Mutating a nanobody against an archaeal DUF1805 protein

The target was a DUF1805 domain-containing protein from Archaea, possibly a single domain of it.

Target sequence: MIQIQKIENSTGIRIEMQNAPLLLLIAEKGFIACGYLNIEIAEKIGDCACAVSGVKTFEDVLNAKIDVMTSRAKELGIVEGMPCSEALKLMG

Starting nanobody, numbered sequentially along the chain: EVQLVESGGGLVQAGGSLRLSCVASGIGSFSKPMAWYRQPPGNERDWVATIAGDLKSYADSVKGRFTVSRDNAKNTLYLQMNSLEPEDTATYYCWDNGREIWGQGTLVTVSS

Modelled complex:
């Protein structure tokens, strides 16, 4: 099953995988993903990206605290421990 | 080597105010994104506020009471803390997001 909905200033995508959902929140200047994202690849591509782990719902993502991010996300002012809901505001 | 030094902590009664300062010493200036964190006794370090250019962000627990600001000419970051509560008791640290360095911390104790 694939679920797509508006989440604040982003497009939320939730895909049922085999053992955990793939979760994405895609905003104008960047995106937040669950632990399926390879942050090192996002860094090489030059994405503004953050990843969080242990999330199963869009609400889980919004409340999760940023722990890994690309250098472009750092330049926007995203810091470790910031809730994703605040990070999305910087990406929008 | 750049070092961050916080000051302005101390003992204050609930309802009171304090202003914390963080000064960069050595060569260079603060990165565009700077932040304040705090570590309550026996707990993990929590994010408090971030300033990046004109943009300011705050943790929900401090919104409306704390204000982050910076003076680039003096290479100084500030945290104005108003309406302090005992739950604000913590060691406060400044964080340079671009350089990824911590200050040494300044203790704030809020008594009832």
């Amino acid at each position: 099953m694939i679920q797509i909905q508006k989440i604040e200033n982003s497009t939320g995508i939730r895909i049922e995988m085999q053992n955990a959902p793939l979760l994405l929140l895609i905003a104008e200047k960047g995106f937040i993903a669950c632990g399926y994202l390879n942050i090192e690849i996002a860094e090489k591509i030059g994405d503004c990206a953050c990843a969080v782990s242990g999330v199963k719902t869009f609400e889980d993502v919004l409340n999760a605290k940023i722990d890994v991010m690309t250098s472009r996300a750092k330049e926007l002012g995203i810091v470790e421990g910031m809730p994703c809901s605040e990070a999305l505001k910087l990406m929008g | 080597e750049v070092q961050l030094v916080e000051s302005g902590g101390g003992l204050v009664q609930a309802g009171g105010s304090l202003r914390l300062s963080c000064v960069a010493s050595g060569i260079g200036s603060f990165s565009k994104p700077m932040a304040w964190y705090r570590q309550p006794p026996g707990n993990e370090r929590d994010w408090v506020a971030t300033i990046a250019g004109d943009l300011k962000s705050y943790a929900d627990s401090v919104k409306g009471r704390f204000t982050v600001s910076r003076d680039n000419a003096k290479n100084t970051l500030y945290l104005q803390m108003n309406s302090l509560e005992p739950e604000d008791t913590a060691t406060y640290y400044c964080w340079d997001n671009g350089r990824e360095i911590w200050g040494q911390g300044t203790l704030v104790t809020v008594s009832s």

All structures and outcomes here are computed predictions, and none was measured in the laboratory.

The first mutant was N97D/E100N, in the binder's CDR3. Asn97 had hydrogen-bonded to the backbone of target Lys74 and Ile78 and rested against Val79, while Glu100 formed a salt bridge with Lys74. With N97D/E100N, the predicted association with the target deteriorated sharply, and the starting design stayed. The complex could not be modelled reliably. Aspartate lacks the amide NH2 that asparagine can donate to backbone carbonyls, a possible cause, although the salt bridge was removed at the same time.

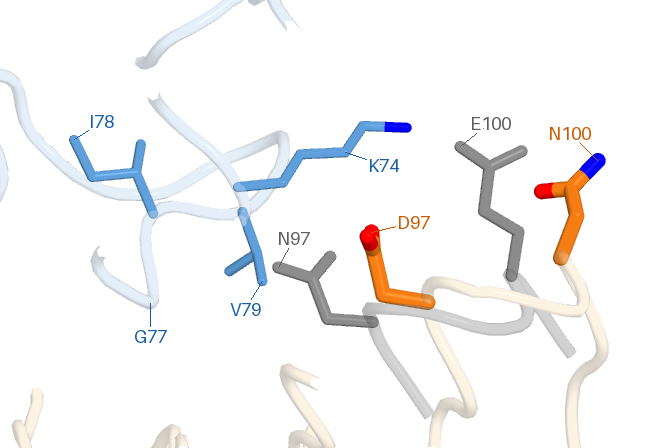
N97D/E100N near target Lys74, Gly77, Ile78 and Val79, with old side chains gray, new ones orange and target residues blue. Here and below, any dashes link polar atoms that lie close in one sampled model; only those that persist from model to model count as bonds in the text.

A52T/L55I changed CDR2, where Ala52 had grazed target Leu76 and Gly77, and Leu55 had leaned on Leu90. The pair was predicted to favor complex formation and became the best design so far. Thr52 settled against target Gly77, Ile55 drew back from Leu90, and binder Pro33 gained contact with Glu75. Glycine leaves its backbone exposed, and threonine may have covered it better than alanine, but neither mutation could be credited alone.

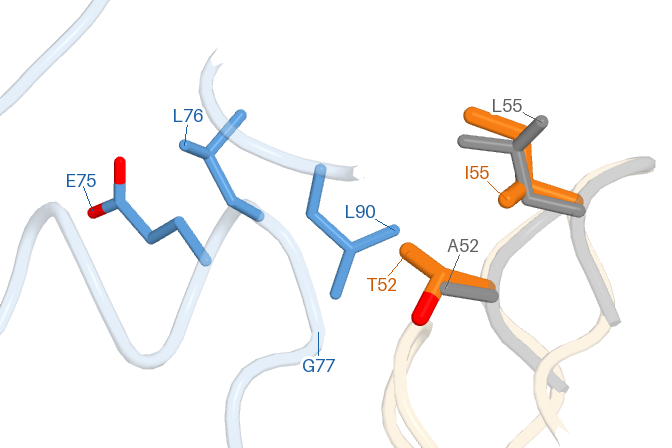
A52T/L55I beside target Glu75, Leu76, Gly77 and Leu90.

P33V replaced a CDR1 proline that lay against target Glu75 and Gly77. In silico, affinity improved over the best design so far, and Val33 was carried forward. It kept only the contact with Gly77, so added contact did not explain the gain. Valine may have suited the local backbone better than proline's constrained ring.

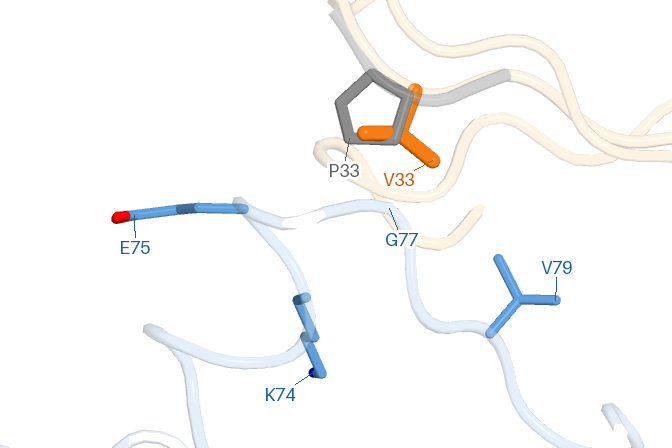
P33V with target Lys74, Glu75, Gly77 and Val79.

V33M/E100T altered both the valine on target Gly77 and the glutamate paired with Lys74. Predicted binding went down steeply, and the mutant was dropped. No dependable structure emerged. Methionine might have been too long for a site so close to the target backbone, though E100T could also have contributed.

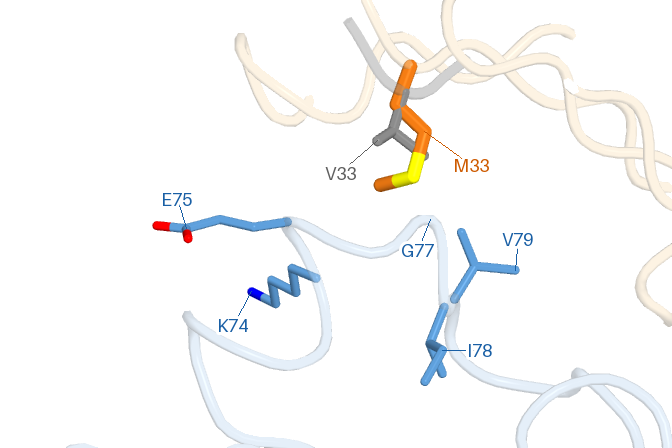
V33M among target Lys74, Glu75, Gly77, Ile78 and Val79.

In A35M/T52H, the residues replaced were Ala35 in CDR1, which brushed target Val79, and Thr52, which sat on Gly77. With these mutations, the modelled association seemed to hold, and neither was adopted. Met35 reached target Gly77 and Val79, while His52 touched Leu76 and Leu90 and hydrogen-bonded to the Leu76 backbone. The binder shifted: its Val33 moved from Gly77 to Leu76, and its Thr50 gained a hydrogen bond to the Gly77 backbone. However, binder Tyr37 lost its hydrogen bond to the backbone of target Glu80, and binder Trp47 left Pro83. Gains and losses apparently cancelled.

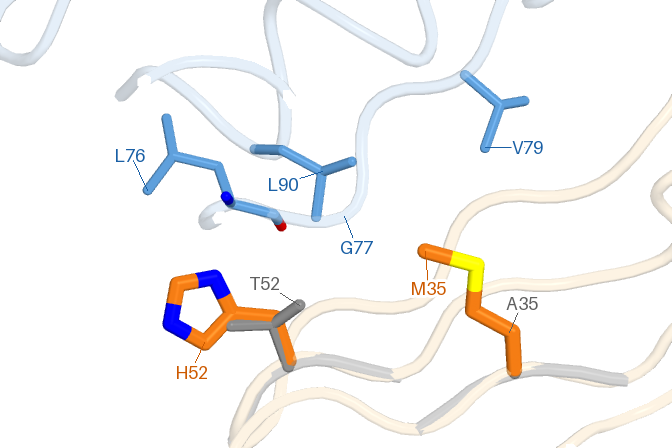
A35M/T52H with target Leu76, Gly77, Val79 and Leu90, the old binder laid onto the new pose.

T50I/N97D changed Thr50 in CDR2, which lightly touched target Gly77, Val79 and Met82, along with Asn97, the partner of the Lys74 and Ile78 backbone. The pair was predicted to strongly disfavor complex formation and was discarded. The binder's placement was too uncertain to read contacts from. This second loss with Asp97 fitted a need for a hydrogen-bond donor, but Ile50 was also a suspect.

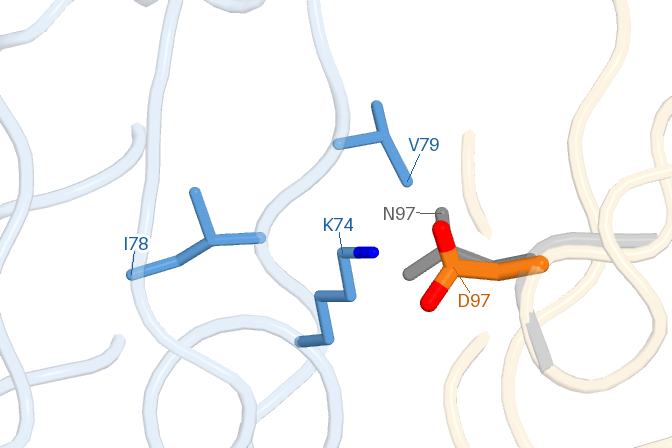
N97D near target Lys74, Ile78 and Val79, the mutant laid onto the earlier design's pose.

V33S/N97S put serine in place of the valine covering target Gly77 and the asparagine bonded to Lys74 and Ile78. Computed affinity fell far below that of the best design so far, which was retained. Ser33 only skimmed target Lys74 and Gly77, and Ser97 made faint contact with Val79 and neither backbone hydrogen bond. Serine was probably too small at one or both sites.

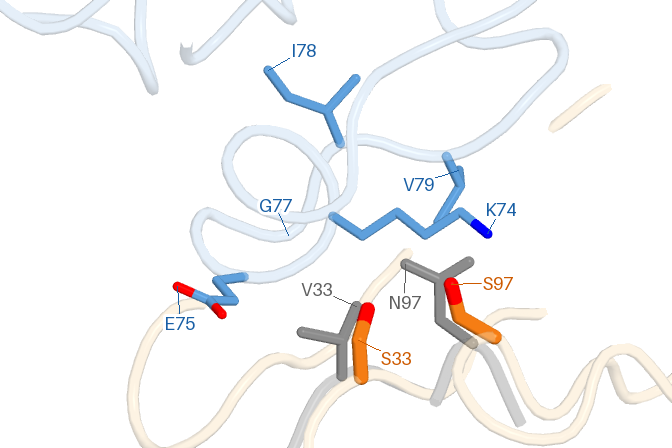
V33S/N97S facing target Lys74, Glu75, Gly77, Ile78 and Val79.

F30L/N97Q combined a change at Phe30, a CDR1 residue without lasting target contact, with another change at the hydrogen-bonding Asn97. Predicted binding went up, and both mutations were kept. Gln97 preserved the bonds to the backbone of target Lys74 and Ile78, and now lay along Lys74 instead of Val79. Its extra methylene may have positioned the amide more comfortably. Leu30 stayed off the target, but an indirect effect through CDR1 could not be excluded.

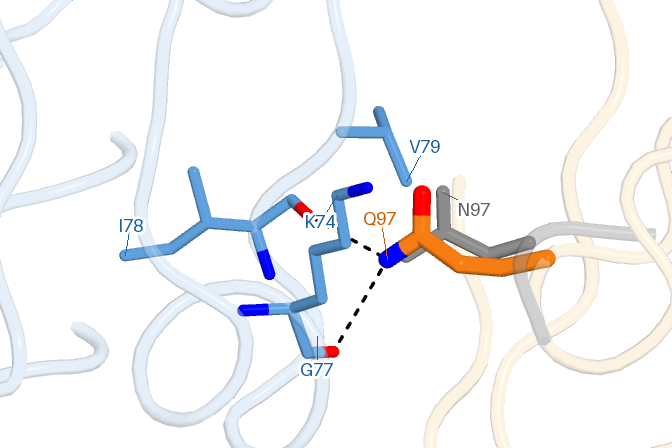
N97Q with target Lys74, Gly77, Ile78 and Val79.

T50I/Q97F replaced the threonine near target Gly77, Val79 and Met82 and the glutamine bonded to Lys74 and Ile78. With this pair, the predicted association deteriorated greatly, and it was set aside. The prediction gave no trustworthy arrangement. A phenyl ring cannot reproduce the amide's hydrogen bonds, although the accompanying Ile50 again clouded the cause.

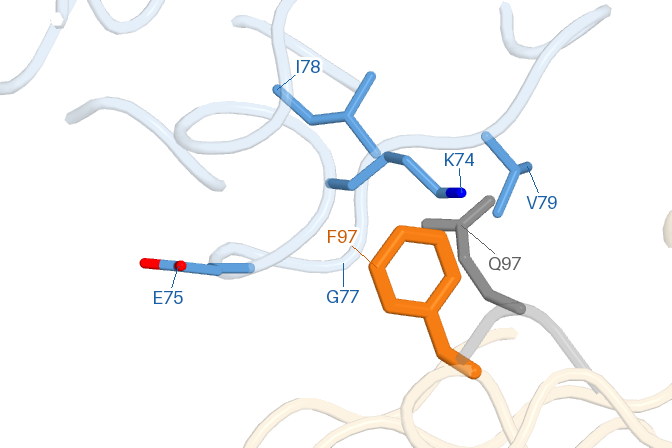
Q97F beside target Lys74, Glu75, Gly77, Ile78 and Val79.

T52V/S57L made CDR2 more hydrophobic. Thr52 had rested on target Gly77, and Ser57 had been in slight contact with Met82, Glu86 and Leu90. The pair likely left complex formation about unaffected in the model, and was not carried forward. Val52 kept the Gly77 contact, suggesting that threonine's hydroxyl was dispensable. Leu57 met target Met82, Lys89 and Leu90, while binder Thr50 closed on Met82 and Ile55 on Leu90. The contacts did not explain why this extra packing brought no gain.

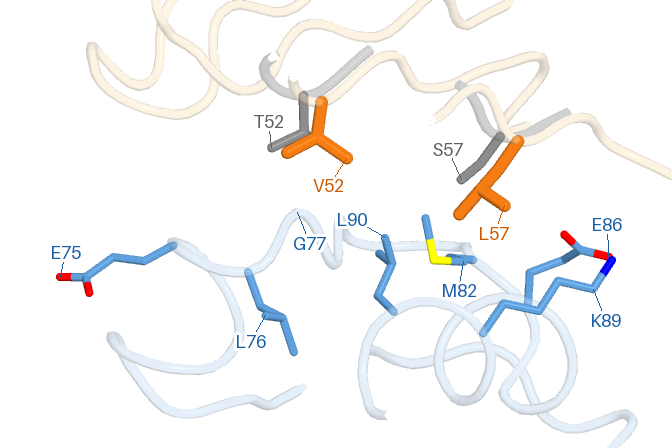
T52V/S57L with target Glu75, Leu76, Gly77, Met82, Glu86, Lys89 and Leu90.

T52I/S57N revisited the same threonine on target Gly77 and serine near Met82, Glu86 and Leu90. In silico, affinity declined greatly relative to the best design so far, and the mutant was rejected. Ile52 touched both Gly77 and Leu90, while Asn57 only grazed Glu86 and Leu90. These contacts offered no clear reason for so large a loss.

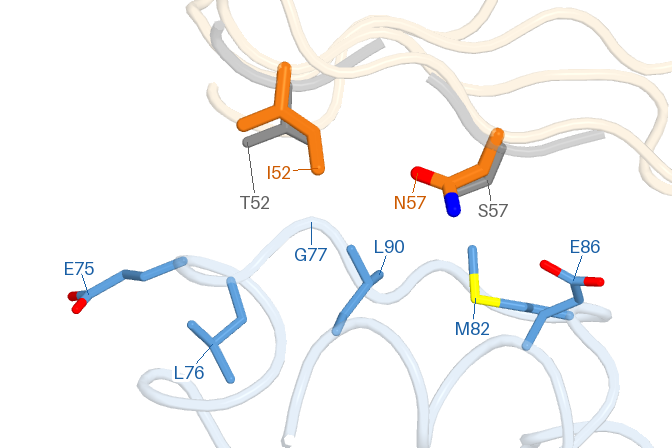
T52I/S57N with target Glu75, Leu76, Gly77, Met82, Glu86 and Leu90.

T52L/Q97V exchanged the threonine on target Gly77 and the glutamine bonded to Lys74 and Ile78 for aliphatic residues. Predicted binding went down, and neither was kept. Leu52 contacted target Leu76 instead of Gly77. Val97 still touched Lys74 but made neither hydrogen bond, which suggested that nonpolar contact was a poor substitute, though Leu52 may have shared the blame.

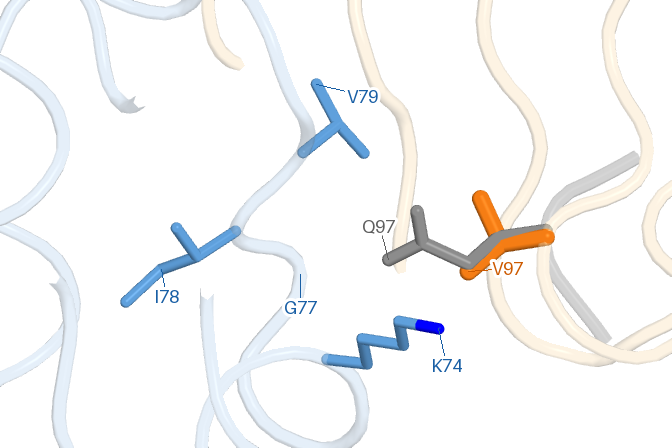
Q97V near target Lys74, Gly77, Ile78 and Val79.

T50L/I55V changed two lightly engaged CDR2 residues, Thr50 near target Gly77, Val79 and Met82, and Ile55 near Leu90. With T50L/I55V, the modelled association deteriorated sharply, so the best design so far stood. Yet Leu50 pressed against all three neighbors, Val55 reached Leu90, and binder Ser57 gained a hydrogen bond to target Glu86. The contacts did not account for the result, although a larger residue at position 50 might have strained the fit.

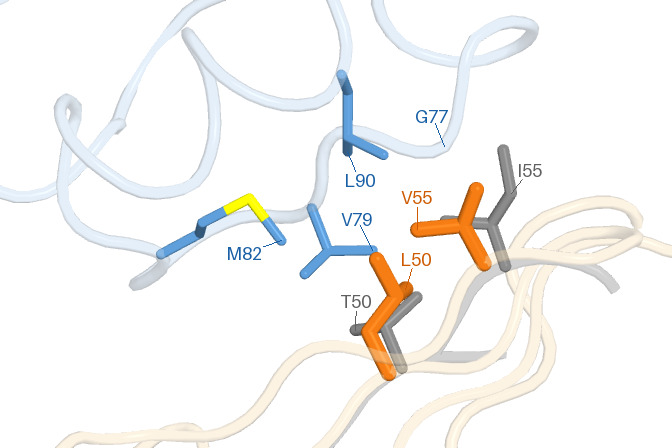
T50L/I55V against target Gly77, Val79, Met82 and Leu90.

V33I/S57E enlarged the valine on target Gly77 and put a charge in place of the serine near Met82, Glu86 and Leu90. The pair was predicted to disfavor complex formation heavily and was dropped. No reliable complex was obtained. Glu57 could have been repelled by target Glu86, which already had binder Asp60 nearby, or Ile33 could have crowded Gly77.

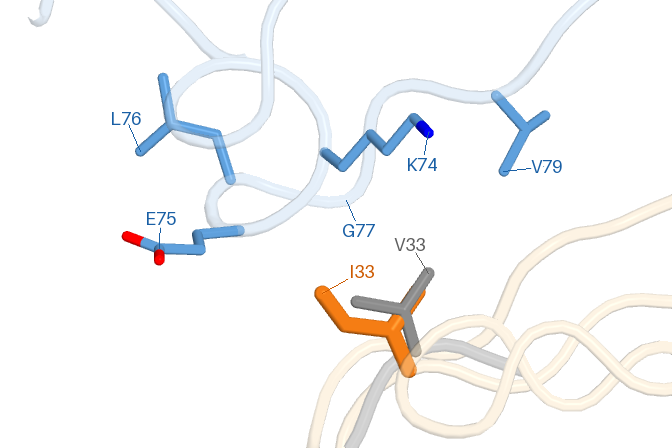
V33I among target Lys74, Glu75, Leu76, Gly77 and Val79.

E100R reversed the charge of the CDR3 glutamate that paired with target Lys74. Computed affinity was on par with the best design so far, and Glu100 was retained. Arg100 made no persistent target contact. This single mutation suggested that the salt bridge contributed little, perhaps because exposed charges are well solvated anyway. It also pointed toward Asp97 and Met33 as the likelier causes of the earlier losses involving position 100.

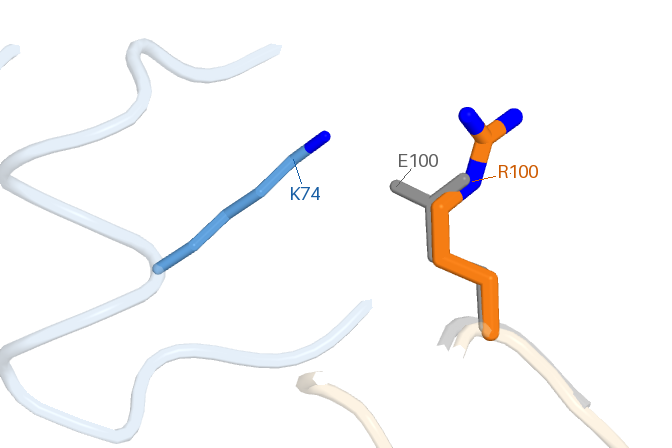
E100R beside target Lys74.

M34V/T52A shortened Met34, a CDR1 residue without stable target contact, and Thr52, which lay on target Gly77. Predicted binding stayed roughly where it was, and the mutant was not adopted. Val34 remained clear of the target, and Ala52 only brushed Leu76 and Gly77. Close packing at position 52 therefore seemed optional, unless Val34 had compensated.

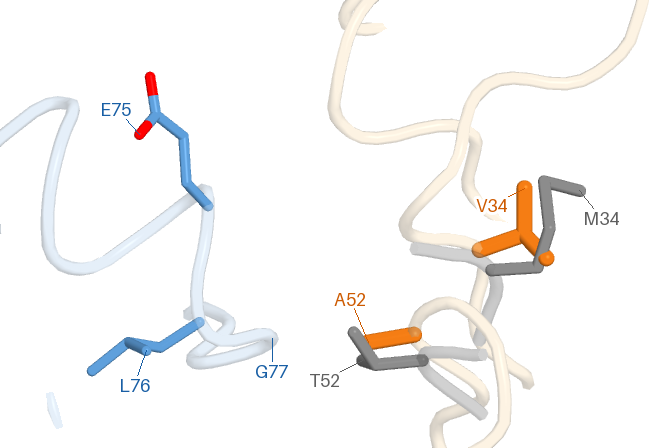
M34V/T52A, showing target Glu75, Leu76 and Gly77.

V33L/Q97N lengthened the valine on target Gly77 and shortened the glutamine bonded to Lys74 and Ile78. With this pair, the predicted association deteriorated severely, and it was discarded. Leu33 reached target Val79 as well as Gly77, while Asn97 lost both hydrogen bonds and scarcely met Lys74 and Val79. Since asparagine had made those bonds in earlier designs, the bulkier Leu33 may have kept it from its partners.

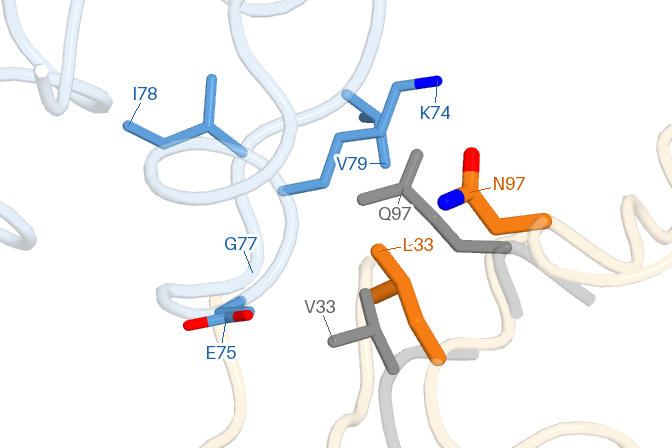
V33L/Q97N with target Lys74, Glu75, Gly77, Ile78 and Val79.

I55L restored the original CDR2 leucine where Ile55 had made only glancing contact with target Leu90. It likely left predicted complex formation unaffected, and Ile55 stayed. Leu55 lay more closely against Leu90, so this hydrophobic contact apparently added little.

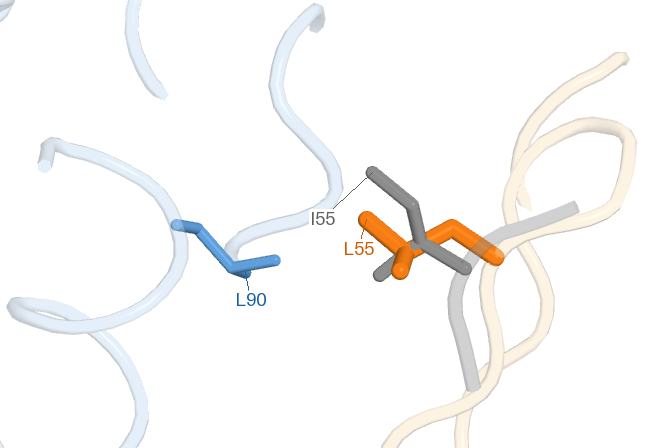
I55L next to target Leu90.

T50I/Y58V changed two CDR2 residues with faint contacts, Thr50 to target Gly77, Val79 and Met82, and Tyr58 to Glu86. In silico, affinity fell far short of the best design so far, and the mutant was rejected. Ile50 lay against Val79 and Met82, Val58 had no lasting target contact, and binder Ser57 hydrogen-bonded to Glu86. Every mutant with a larger aliphatic residue at position 50 had fared badly, suggesting a need for threonine's size or hydroxyl, although each carried a second mutation.

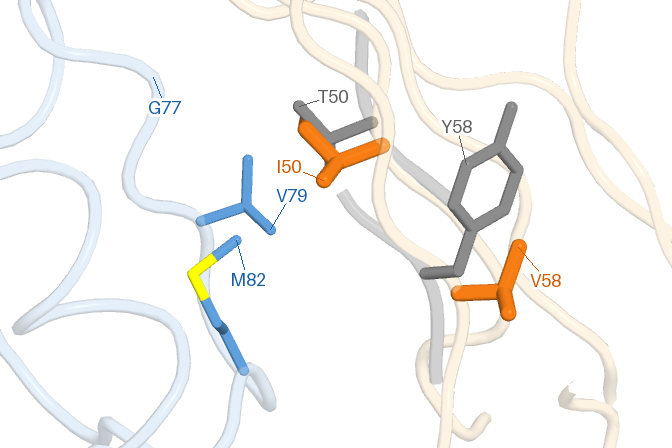
T50I/Y58V, showing target Gly77, Val79 and Met82.

The best design overall was the one reached with F30L/N97Q, carrying F30L/P33V/A52T/L55I/N97Q in total. It was predicted to bind far better than the start, with a confidently modelled interface.

Final sequence: EVQLVESGGGLVQAGGSLRLSCVASGIGSLSKVMAWYRQPPGNERDWVATITGDIKSYADSVKGRFTVSRDNAKNTLYLQMNSLEPEDTATYYCWDQGREIWGQGTLVTVSS

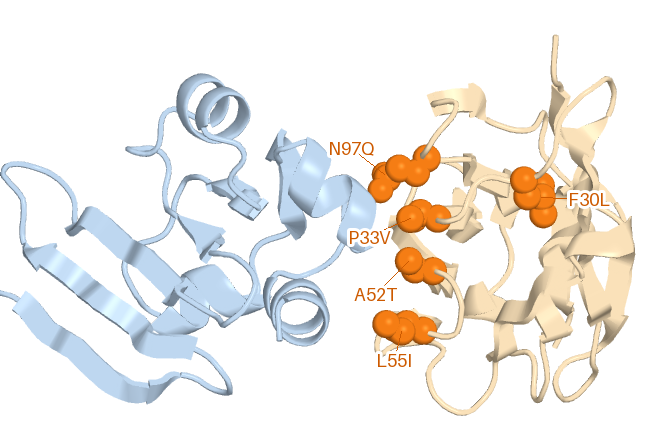
The whole final complex, with the target pale blue, the binder pale orange and side chains that differ from the start as orange spheres.

The predictions favored a binder that read the exposed backbone of the target from Lys74 to Glu80. Binder position 97 did best with an amide, glutamine in the best design, bonded to target Lys74 and Ile78. Position 33 favored a compact valine over target Gly77, and position 50 was best left as threonine. In the binder framework, Tyr37 bonded to the backbone of target Glu80, Trp47 covered Val79, Met82, Pro83 and Glu86, and Lys63 paired with Glu86. These three were never mutated, so their importance was inferred from structure alone.

Other binder positions were more permissive. Threonine, valine and alanine all served at 52, isoleucine and leucine were interchangeable at 55, and the salt bridge from 100 was expendable. The predictions argued against losing the amide at 97, shrinking or enlarging Val33, placing isoleucine or leucine at 50 or 52, and adding an acid near target Glu86, though all of these warnings came from paired mutations. Extra hydrophobic contact was not reliably rewarded, and a close fit that preserved the backbone hydrogen bonds appeared to matter more.